The target is a HicB family antitoxin from a type II toxin-antitoxin system in Betaproteobacteria.

Target sequence, possibly a single domain of the protein: MVTFMAFVRRQADGSCTVEFPDLPGCVAVAAHPEHAGALAGDELARYLAALTQFGEPIPKPSSNAQLAHDPRRGNAELVAFGIDPRLLGLAHALTYHTL

Starting nanobody, numbered sequentially along the chain: QVQLQESGGGLVQAGGSLRLSCAASGGIFSGGAMAWFRQAPGKAREFAAGISIRFGRTDYEDSVKGRFTISRDNAKNTMYLQMNSLKPEDTAVYYCAASESALVAALVWERSNVYWGKGTQVTVSS

Computed backbone of the complex, before any changes:
């Protein structure tokens, strides 16, 4: 189990954004906050599969303590997202442009 | 807020070429993705070509492979679509799209916050 912390923010229009500070461009937007967890988990899995497919290293996740003081956090909630490393191989097989 | 401005559309004879441009302003997705979609009359809007800025990877819908080339000028924050060997079937409104997500698939699946241009008409006559 590898865990990445995310910044979760409610937007003025009621939508919810989820950003992973350790993974540039790993972002999910949910029109309704109750869907944010599933959409972000899915985006995380696809992003990690892309790193593997393109031969880039998966970065070491920052701790909650490190991110609690990160200036980028602002008023964002810190939320942990876990992923099973064994599933990264399957996510790799399901990536991009086949649908 | 991100704004996308398409240009370069027009009327061209079959076999001809056009180059579409999409200028992005108001927030640059250095880690995101951009794409071209098209909507032919009476049809759903469909993916044509995309580029991941984070990963430098391109993808194309099968019917345009080998004829269309997507590219990006990093200095100008402008994406291009070079369209060669145009066919009447390529007649459509072409839309520029951008997302903060690095994955072109997110644009195809419309699962992320996607910013759209107003579209530019391409008409290919016989």
């Amino acid at each position: 189990m590898v865990t990445f912390m995310a910044f979760v923010r409610r937007q003025a229009d009621g939508s919810c954004t989820v950003e992973f500070p350790d993974l540039p461009g790993c972002v999910a937007v949910a029109a309704h906050p109750e869907h944010a967890g599933a959409l972000a988990g899915d985006e995380l899995a696809r992003y990690l599969a892309a790193l593997t497919q393109f031969g880039e290293p998966i970065p070491k996740p920052s701790s909650n303590a490190q991110l609690a003081h990160d200036p980028r956090r602002g008023n964002a909630e810190l939320v942990a997202f876990g992923i099973d490393p064994r599933l990264l191989g399957l996510a790799h097989a399901l990536t991009y442009h086949t649908l | 807020q991100v704004q996308l401005q398409e240009s370069g559309g027009g009327l061209v004879q079959a076999g001809g070429s056009l180059r579409l441009s999409c200028a992005a302003s108001g927030g640059i997705f250095s880690g995101g993705a951009m794409a071209w979609f098209r909507q032919a009359p009476g049809k759903a809007r469909e993916f044509a070509a995309g580029i991941s800025i984070r990963f430098g990877r391109t993808d194309y819908e099968d019917s345009v492979k080998g004829r269309f080339t997507i590219s990006r000028d990093n200095a100008k924050n402008t994406m291009y679509l070079q369209m060669n060997s145009l066919k009447p079937e390529d007649t459509a409104v072409y839309y520029c799209a951008a997302s903060e997500s690095a994955l072109v698939a997110a644009l195809v699946w419309e699962r992320s916050n996607v910013y759209w241009g107003k579209g530019t008409q391409v008409t290919v006559s016989s």

Everything said here about binding comes from computed structures and predicted outcomes, not from measurements.

The first design makes the change E100K in the nanobody's CDR3 loop, and its predicted binding outlook is positive. Both the old glutamate and the new lysine only graze the target's G25 and V27, so no new contact explains the gain. One possibility is that the charge reversal suits a site that includes the acidic target residues D42 and E43. K100 is carried forward into the parent sequence, the best design so far, on which each new change is made and against which it is judged.

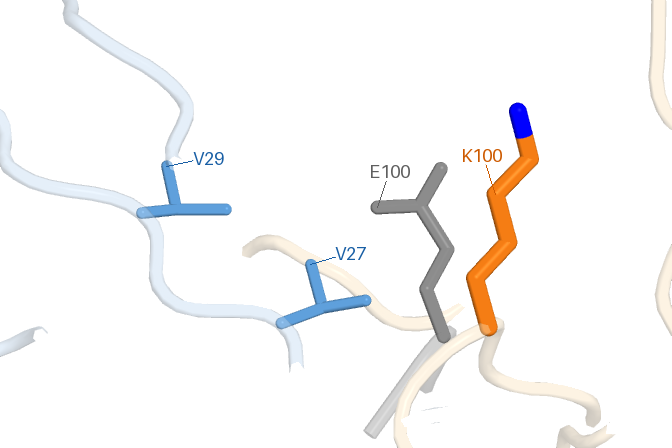
E100K near the target's V27 and V29, with the old side chain in gray, the new one in orange and target residues in blue. These views use one predicted model apiece and draw its polar contacts as dashes; the text follows the consensus of the predictions, so the two can differ.

Following S52T in CDR2, the modelled complex is far less stable. The serine makes only slight contact with the target's L99, and with threonine the nanobody has no reliable predicted placement. The contacts don't explain so large an effect, though the extra methyl group might crowd the loop. S52 stays.

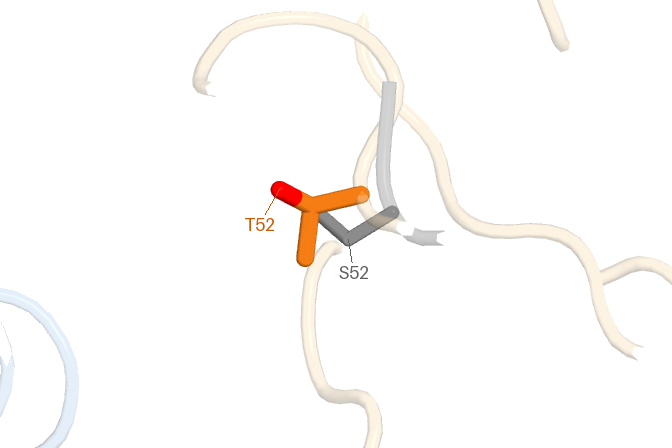
S52T, with no target residue close enough to be drawn.

Predicted binding strength for V104F, in CDR3, is about level with the parent sequence. Valine brushes the target's L99, and the much larger phenylalanine does no more. There seems to be room for a ring here but little for it to grip, and the change is not kept.

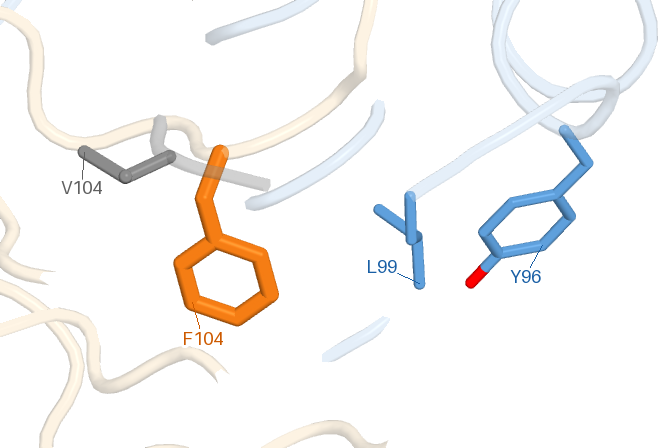
V104F beside the target's Y96 and L99.

For R54V in CDR2, the predicted outlook is strongly negative. The arginine rests against the target's P24, hydrogen bonds to its Y47 and forms a salt bridge with its E56. Valine is short and uncharged, so it can supply neither polar interaction, which may be why no dependable binding arrangement emerges. R54 is retained.

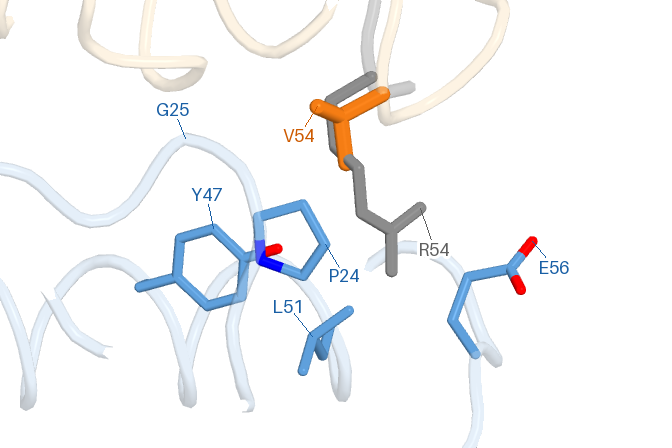
R54V among the target's P24, G25, Y47, L51 and E56.

With R57N, also in CDR2, the complex is predicted to be more stable. Asparagine lies against the target's F54 just as arginine did, but the nanobody shifts, and the gains appear in CDR3. There L103 now packs against the target's E43, while R111 gains a salt bridge with the target's D42 and a backbone-to-backbone hydrogen bond with its V29. The smaller, neutral side chain may let the whole nanobody settle more snugly. N57 joins the parent sequence.

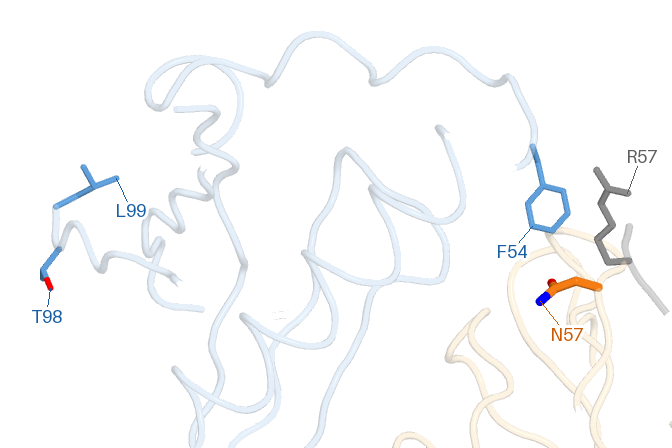
R57N with the target's F54, T98 and L99.

Binding for the CDR3 variant S112E is expected to be far weaker than for the parent sequence. Serine only skims the target's V29, whereas glutamate packs against its A31, and the nanobody's K100 picks up contact with the target's V27. However, neighboring R111 loses its backbone hydrogen bond to V29. The longer side chain may pull this stretch of loop away from the target's strand, and the design is set aside.

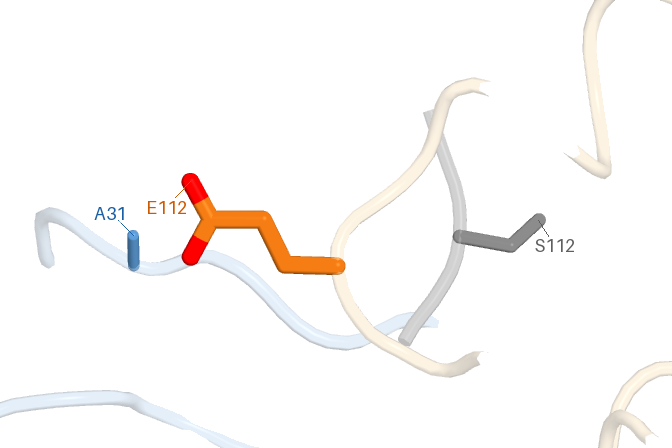
S112E near the target's A31, with the old binder laid onto the new pose.

R54Y, back in CDR2, has a very poor predicted outlook. Arginine's hydrogen bond to the target's Y47 and salt bridge with its E56 give way to a model with no trustworthy placement. Tyrosine is large and can hydrogen bond, yet it fares as badly as valine, which points to the missing positive charge. The parent sequence keeps R54.

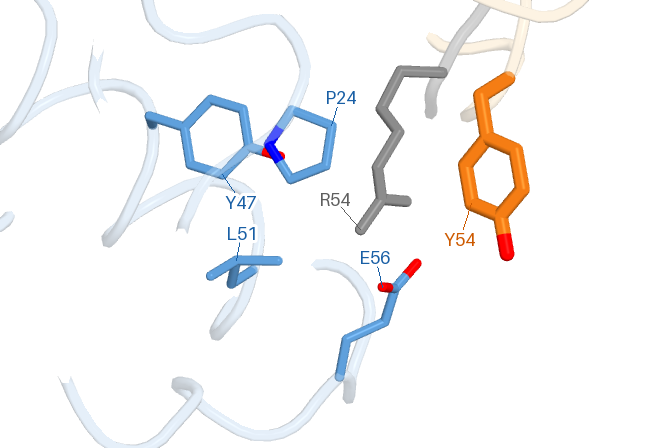
R54Y with the target's P24, Y47, L51 and E56, the variant laid onto the earlier design's pose.

After N113Y in CDR3, the computed complex is much less stable. Asparagine sits against the target's V29, but tyrosine finds no lasting contact. The loop's grip changes too: L103 trades the target's E43 for Y47, A50 and a backbone hydrogen bond to R46, while R111 loses its links to the target's V29 backbone and D42. The new contacts apparently cannot replace the old, and the change is dropped.

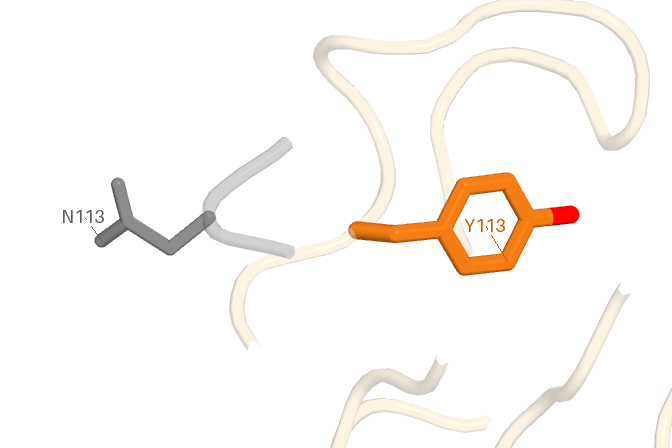
N113Y, with the old binder laid onto the new pose and no target residue close enough to be drawn.

Predicted binding for N113T, at the same CDR3 position, is also far below that of the parent sequence. Threonine preserves the packing against the target's V29, yet R111 again loses its backbone hydrogen bond to that residue. Since a large and a small replacement share this loss, asparagine may be supporting the loop's shape as well as touching the target. N113 stays.

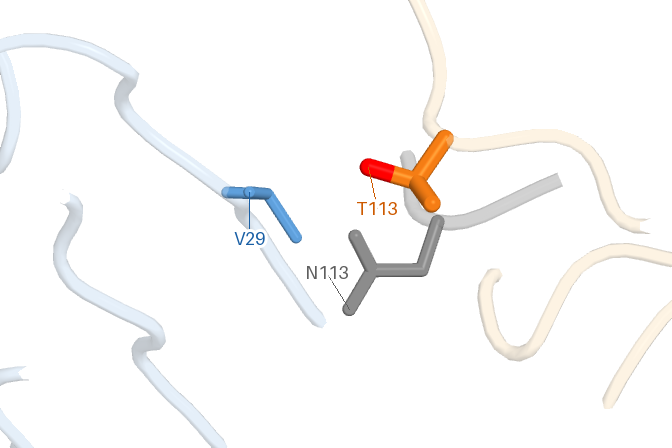
N113T beside the target's V29.

The predicted outlook for A105P in CDR3 is negative. Alanine has no consistent target contact, and proline merely grazes the target's T98. Elsewhere, L103 loses its packing and R111 its salt bridge with the target's E43, and R111's backbone bond to the target's V29 goes too. Proline restricts the backbone and may bend the loop out of its preferred shape, so A105 remains.

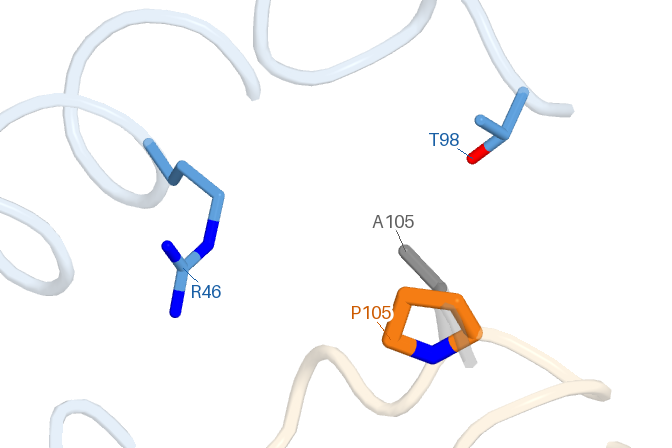
A105P with the target's R46 and T98.

Following L107D in CDR3, the modelled complex is more stable. Leucine makes only glancing contact with the target's D42 and R46, whereas aspartate forms a salt bridge with R46. The nanobody's A102 also gains packing against the target's Y47. An acid suits this spot, plausibly all the more because R46 lies close to the nanobody's own positively charged R111. D107 is carried forward alongside K100 and N57.

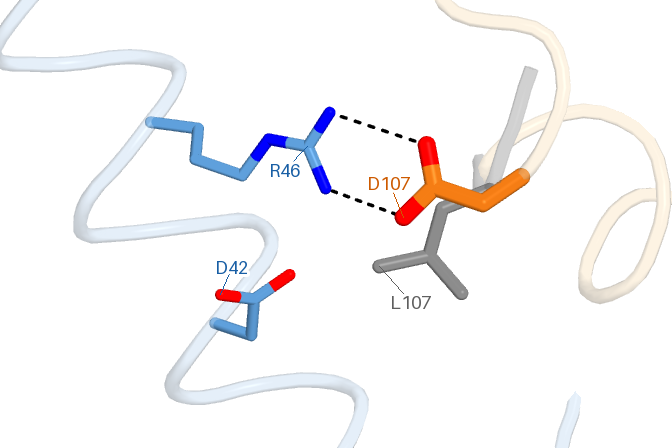
L107D next to the target's D42 and R46.

Binding strength for S112H in CDR3 is predicted to be lower than for the parent sequence. In place of serine's light touch on the target's V29, histidine packs against its V27 and hydrogen bonds to that residue's backbone. But R111 loses its backbone bond to V29 and its packing against the target's L39 and D42. As with glutamate, a bigger residue here seems to win contacts at its neighbor's expense, and serine is kept.

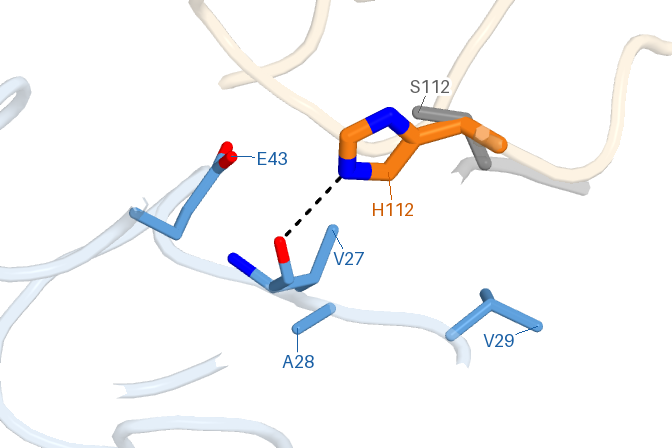
S112H with the target's V27, A28, V29 and E43.

For A105W in CDR3, the computed outlook is strongly negative. Alanine now just brushes the target's R46, and tryptophan, for all its size, only skims its A50 and Q53. Meanwhile A102 loses contact with the target's Y47, and R111 loses the V29 backbone bond and its packing on the target's L39. Like proline, tryptophan appears to disturb the loop while adding little of its own. The change is discarded.

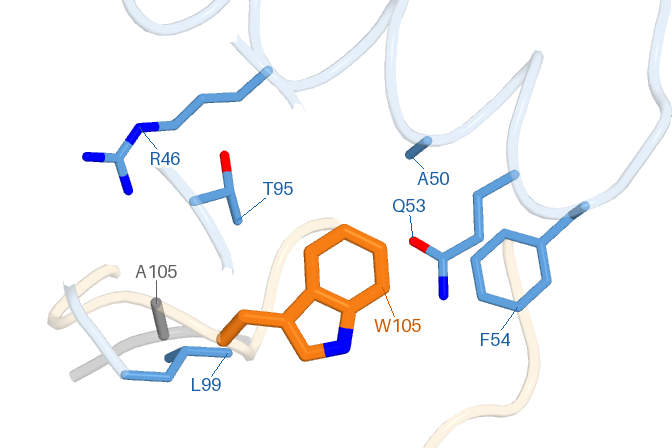
A105W near the target's R46, A50, Q53 and F54.

With R111L in CDR3, the complex is predicted to be far less stable. Besides its backbone bond to the target's V29, arginine lies along the target's L39, D42 and E43 and forms salt bridges with both acids. Leucine retains only a faint contact with V29, and A102 slips off the target's Y47. Removing the like charge near the target's R46 evidently falls well short of compensating, so R111 stays.

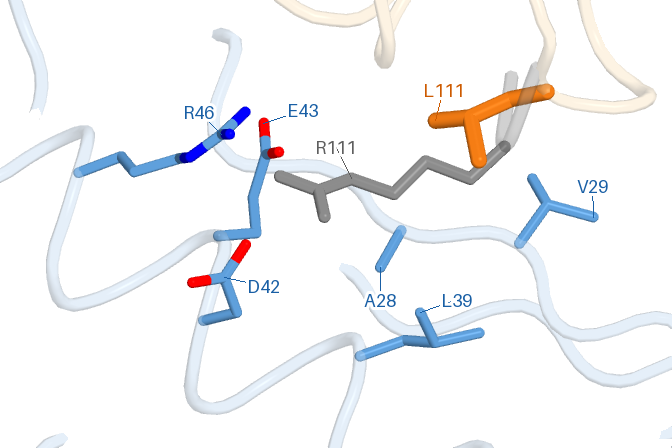
R111L among the target's V29, L39, D42, E43 and R46.

Expected binding for L103Y in CDR3 is much weaker than for the parent sequence. Tyrosine keeps leucine's packing against the target's E43 and R46, and adds both packing on its Y47 and a hydrogen bond to that residue's backbone. Around it, though, S101 loses its hydrogen bond to E43, A102 its contact with Y47, and R111 its backbone bond to the target's V29. The ring probably fits only by displacing the rest of the loop, and it is not kept.

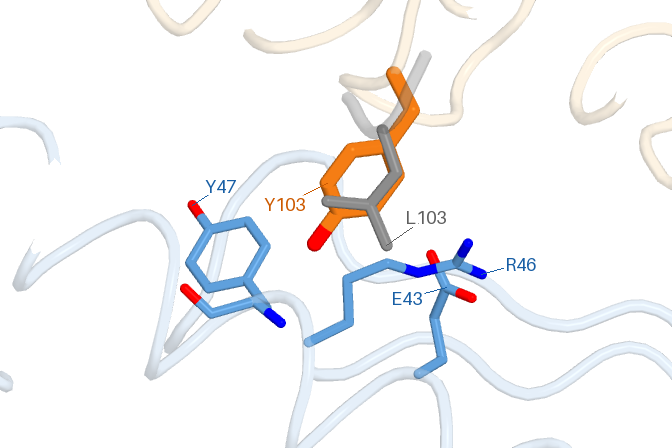
L103Y against the target's E43, R46 and Y47.

F55R in CDR2 has a strongly unfavorable predicted outlook. Phenylalanine nestles against Y47, A50, L51 and F54, a largely hydrophobic patch on a target helix. Arginine instead touches the target's G55 and E56, with the nanobody in a different pose. A charged side chain is likely a poor match for that greasy patch, and the nanobody keeps F55.

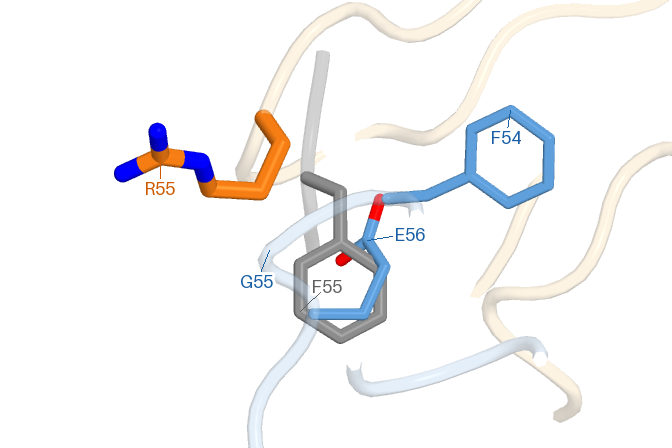
F55R near the target's F54, G55 and E56, with the old binder laid onto the new pose.

After R54K in CDR2, the modelled complex is about as stable as before. Lysine keeps the salt bridge with the target's E56 and packs against its Y47, where arginine made a hydrogen bond. Taken with valine and tyrosine, this suggests that a long, positive side chain matters more than that hydrogen bond. With no clear gain, R54 remains.

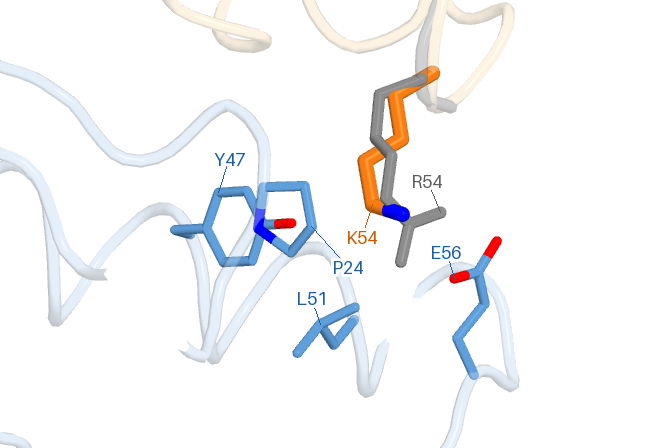
R54K with the target's P24, Y47, L51 and E56.

Predicted binding strength for A102S in CDR3 is roughly level with the parent sequence. Serine keeps alanine's packing and backbone-to-backbone hydrogen bond with the target's G25. It gives up the contact with the target's Y47, and the nanobody's R54 loses its hydrogen bond there too, at no apparent cost. The fit against G25 seems to be what counts, and alanine stays.

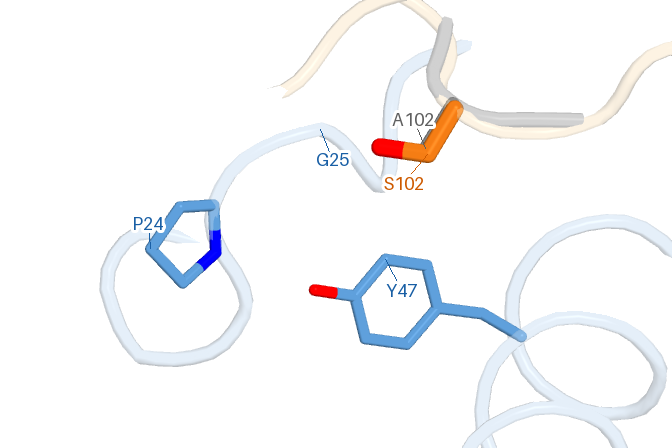
A102S beside the target's P24, G25 and Y47.

For L103I in CDR3, the predicted outlook is negative. Leucine packs against the target's E43 and R46, but isoleucine holds on to R46 alone. A102 also loses the target's Y47, and R111 loses both its backbone bond to the target's V29 and its packing on D42. The two side chains are the same size but branch differently, so this result and the tyrosine one suggest a need for leucine's particular shape. L103 is retained.

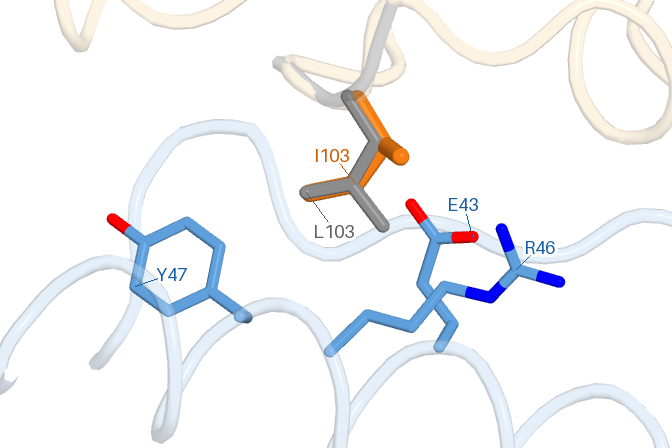
L103I with the target's E43, R46 and Y47.

The best design overall is E100K+R57N+L107D, which has a confidently modelled interface and is predicted to bind far better than the starting nanobody.

Final sequence: QVQLQESGGGLVQAGGSLRLSCAASGGIFSGGAMAWFRQAPGKAREFAAGISIRFGNTDYEDSVKGRFTISRDNAKNTMYLQMNSLKPEDTAVYYCAASKSALVAADVWERSNVYWGKGTQVTVSS

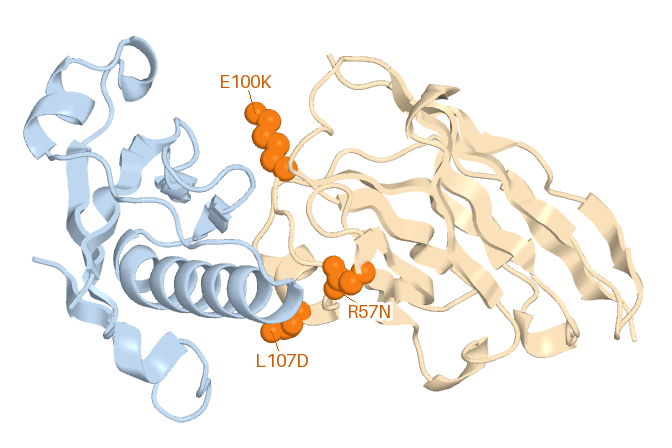
The whole final complex, with the target in pale blue, the nanobody in pale orange and the side chains changed by E100K+R57N+L107D as orange spheres.

The predictions favor a binder that matches this target's charges and covers its hydrophobic patch. In CDR2, that means arginine or lysine at position 54 to pair with the target's E56, and phenylalanine at 55 against the target's Y47, A50, L51 and F54. Asparagine is preferred to arginine at 57, and serine to threonine at 52.

In CDR3, they favor arginine at 111 for the target's D42 and E43, aspartate at 107 for its R46, and leucine at 103 against its E43 and R46. Lysine beats glutamate at 100, S101 hydrogen bonds to the target's E43, and either alanine or serine at 102 fits against its G25. Position 104 accepts valine or phenylalanine.

The changes to avoid, according to the models, are those that remove the positive charge at nanobody position 54 or 111, put arginine at 55, or reshape CDR3, as bulk at 103, 105 or 112, proline at 105 and replacements for N113 all appear to do. The recurring warning sign is loss of the backbone hydrogen bond between the nanobody's R111 and the target's V29: designs that give it up are predicted to bind worse, even when the new side chain makes extra contacts of its own.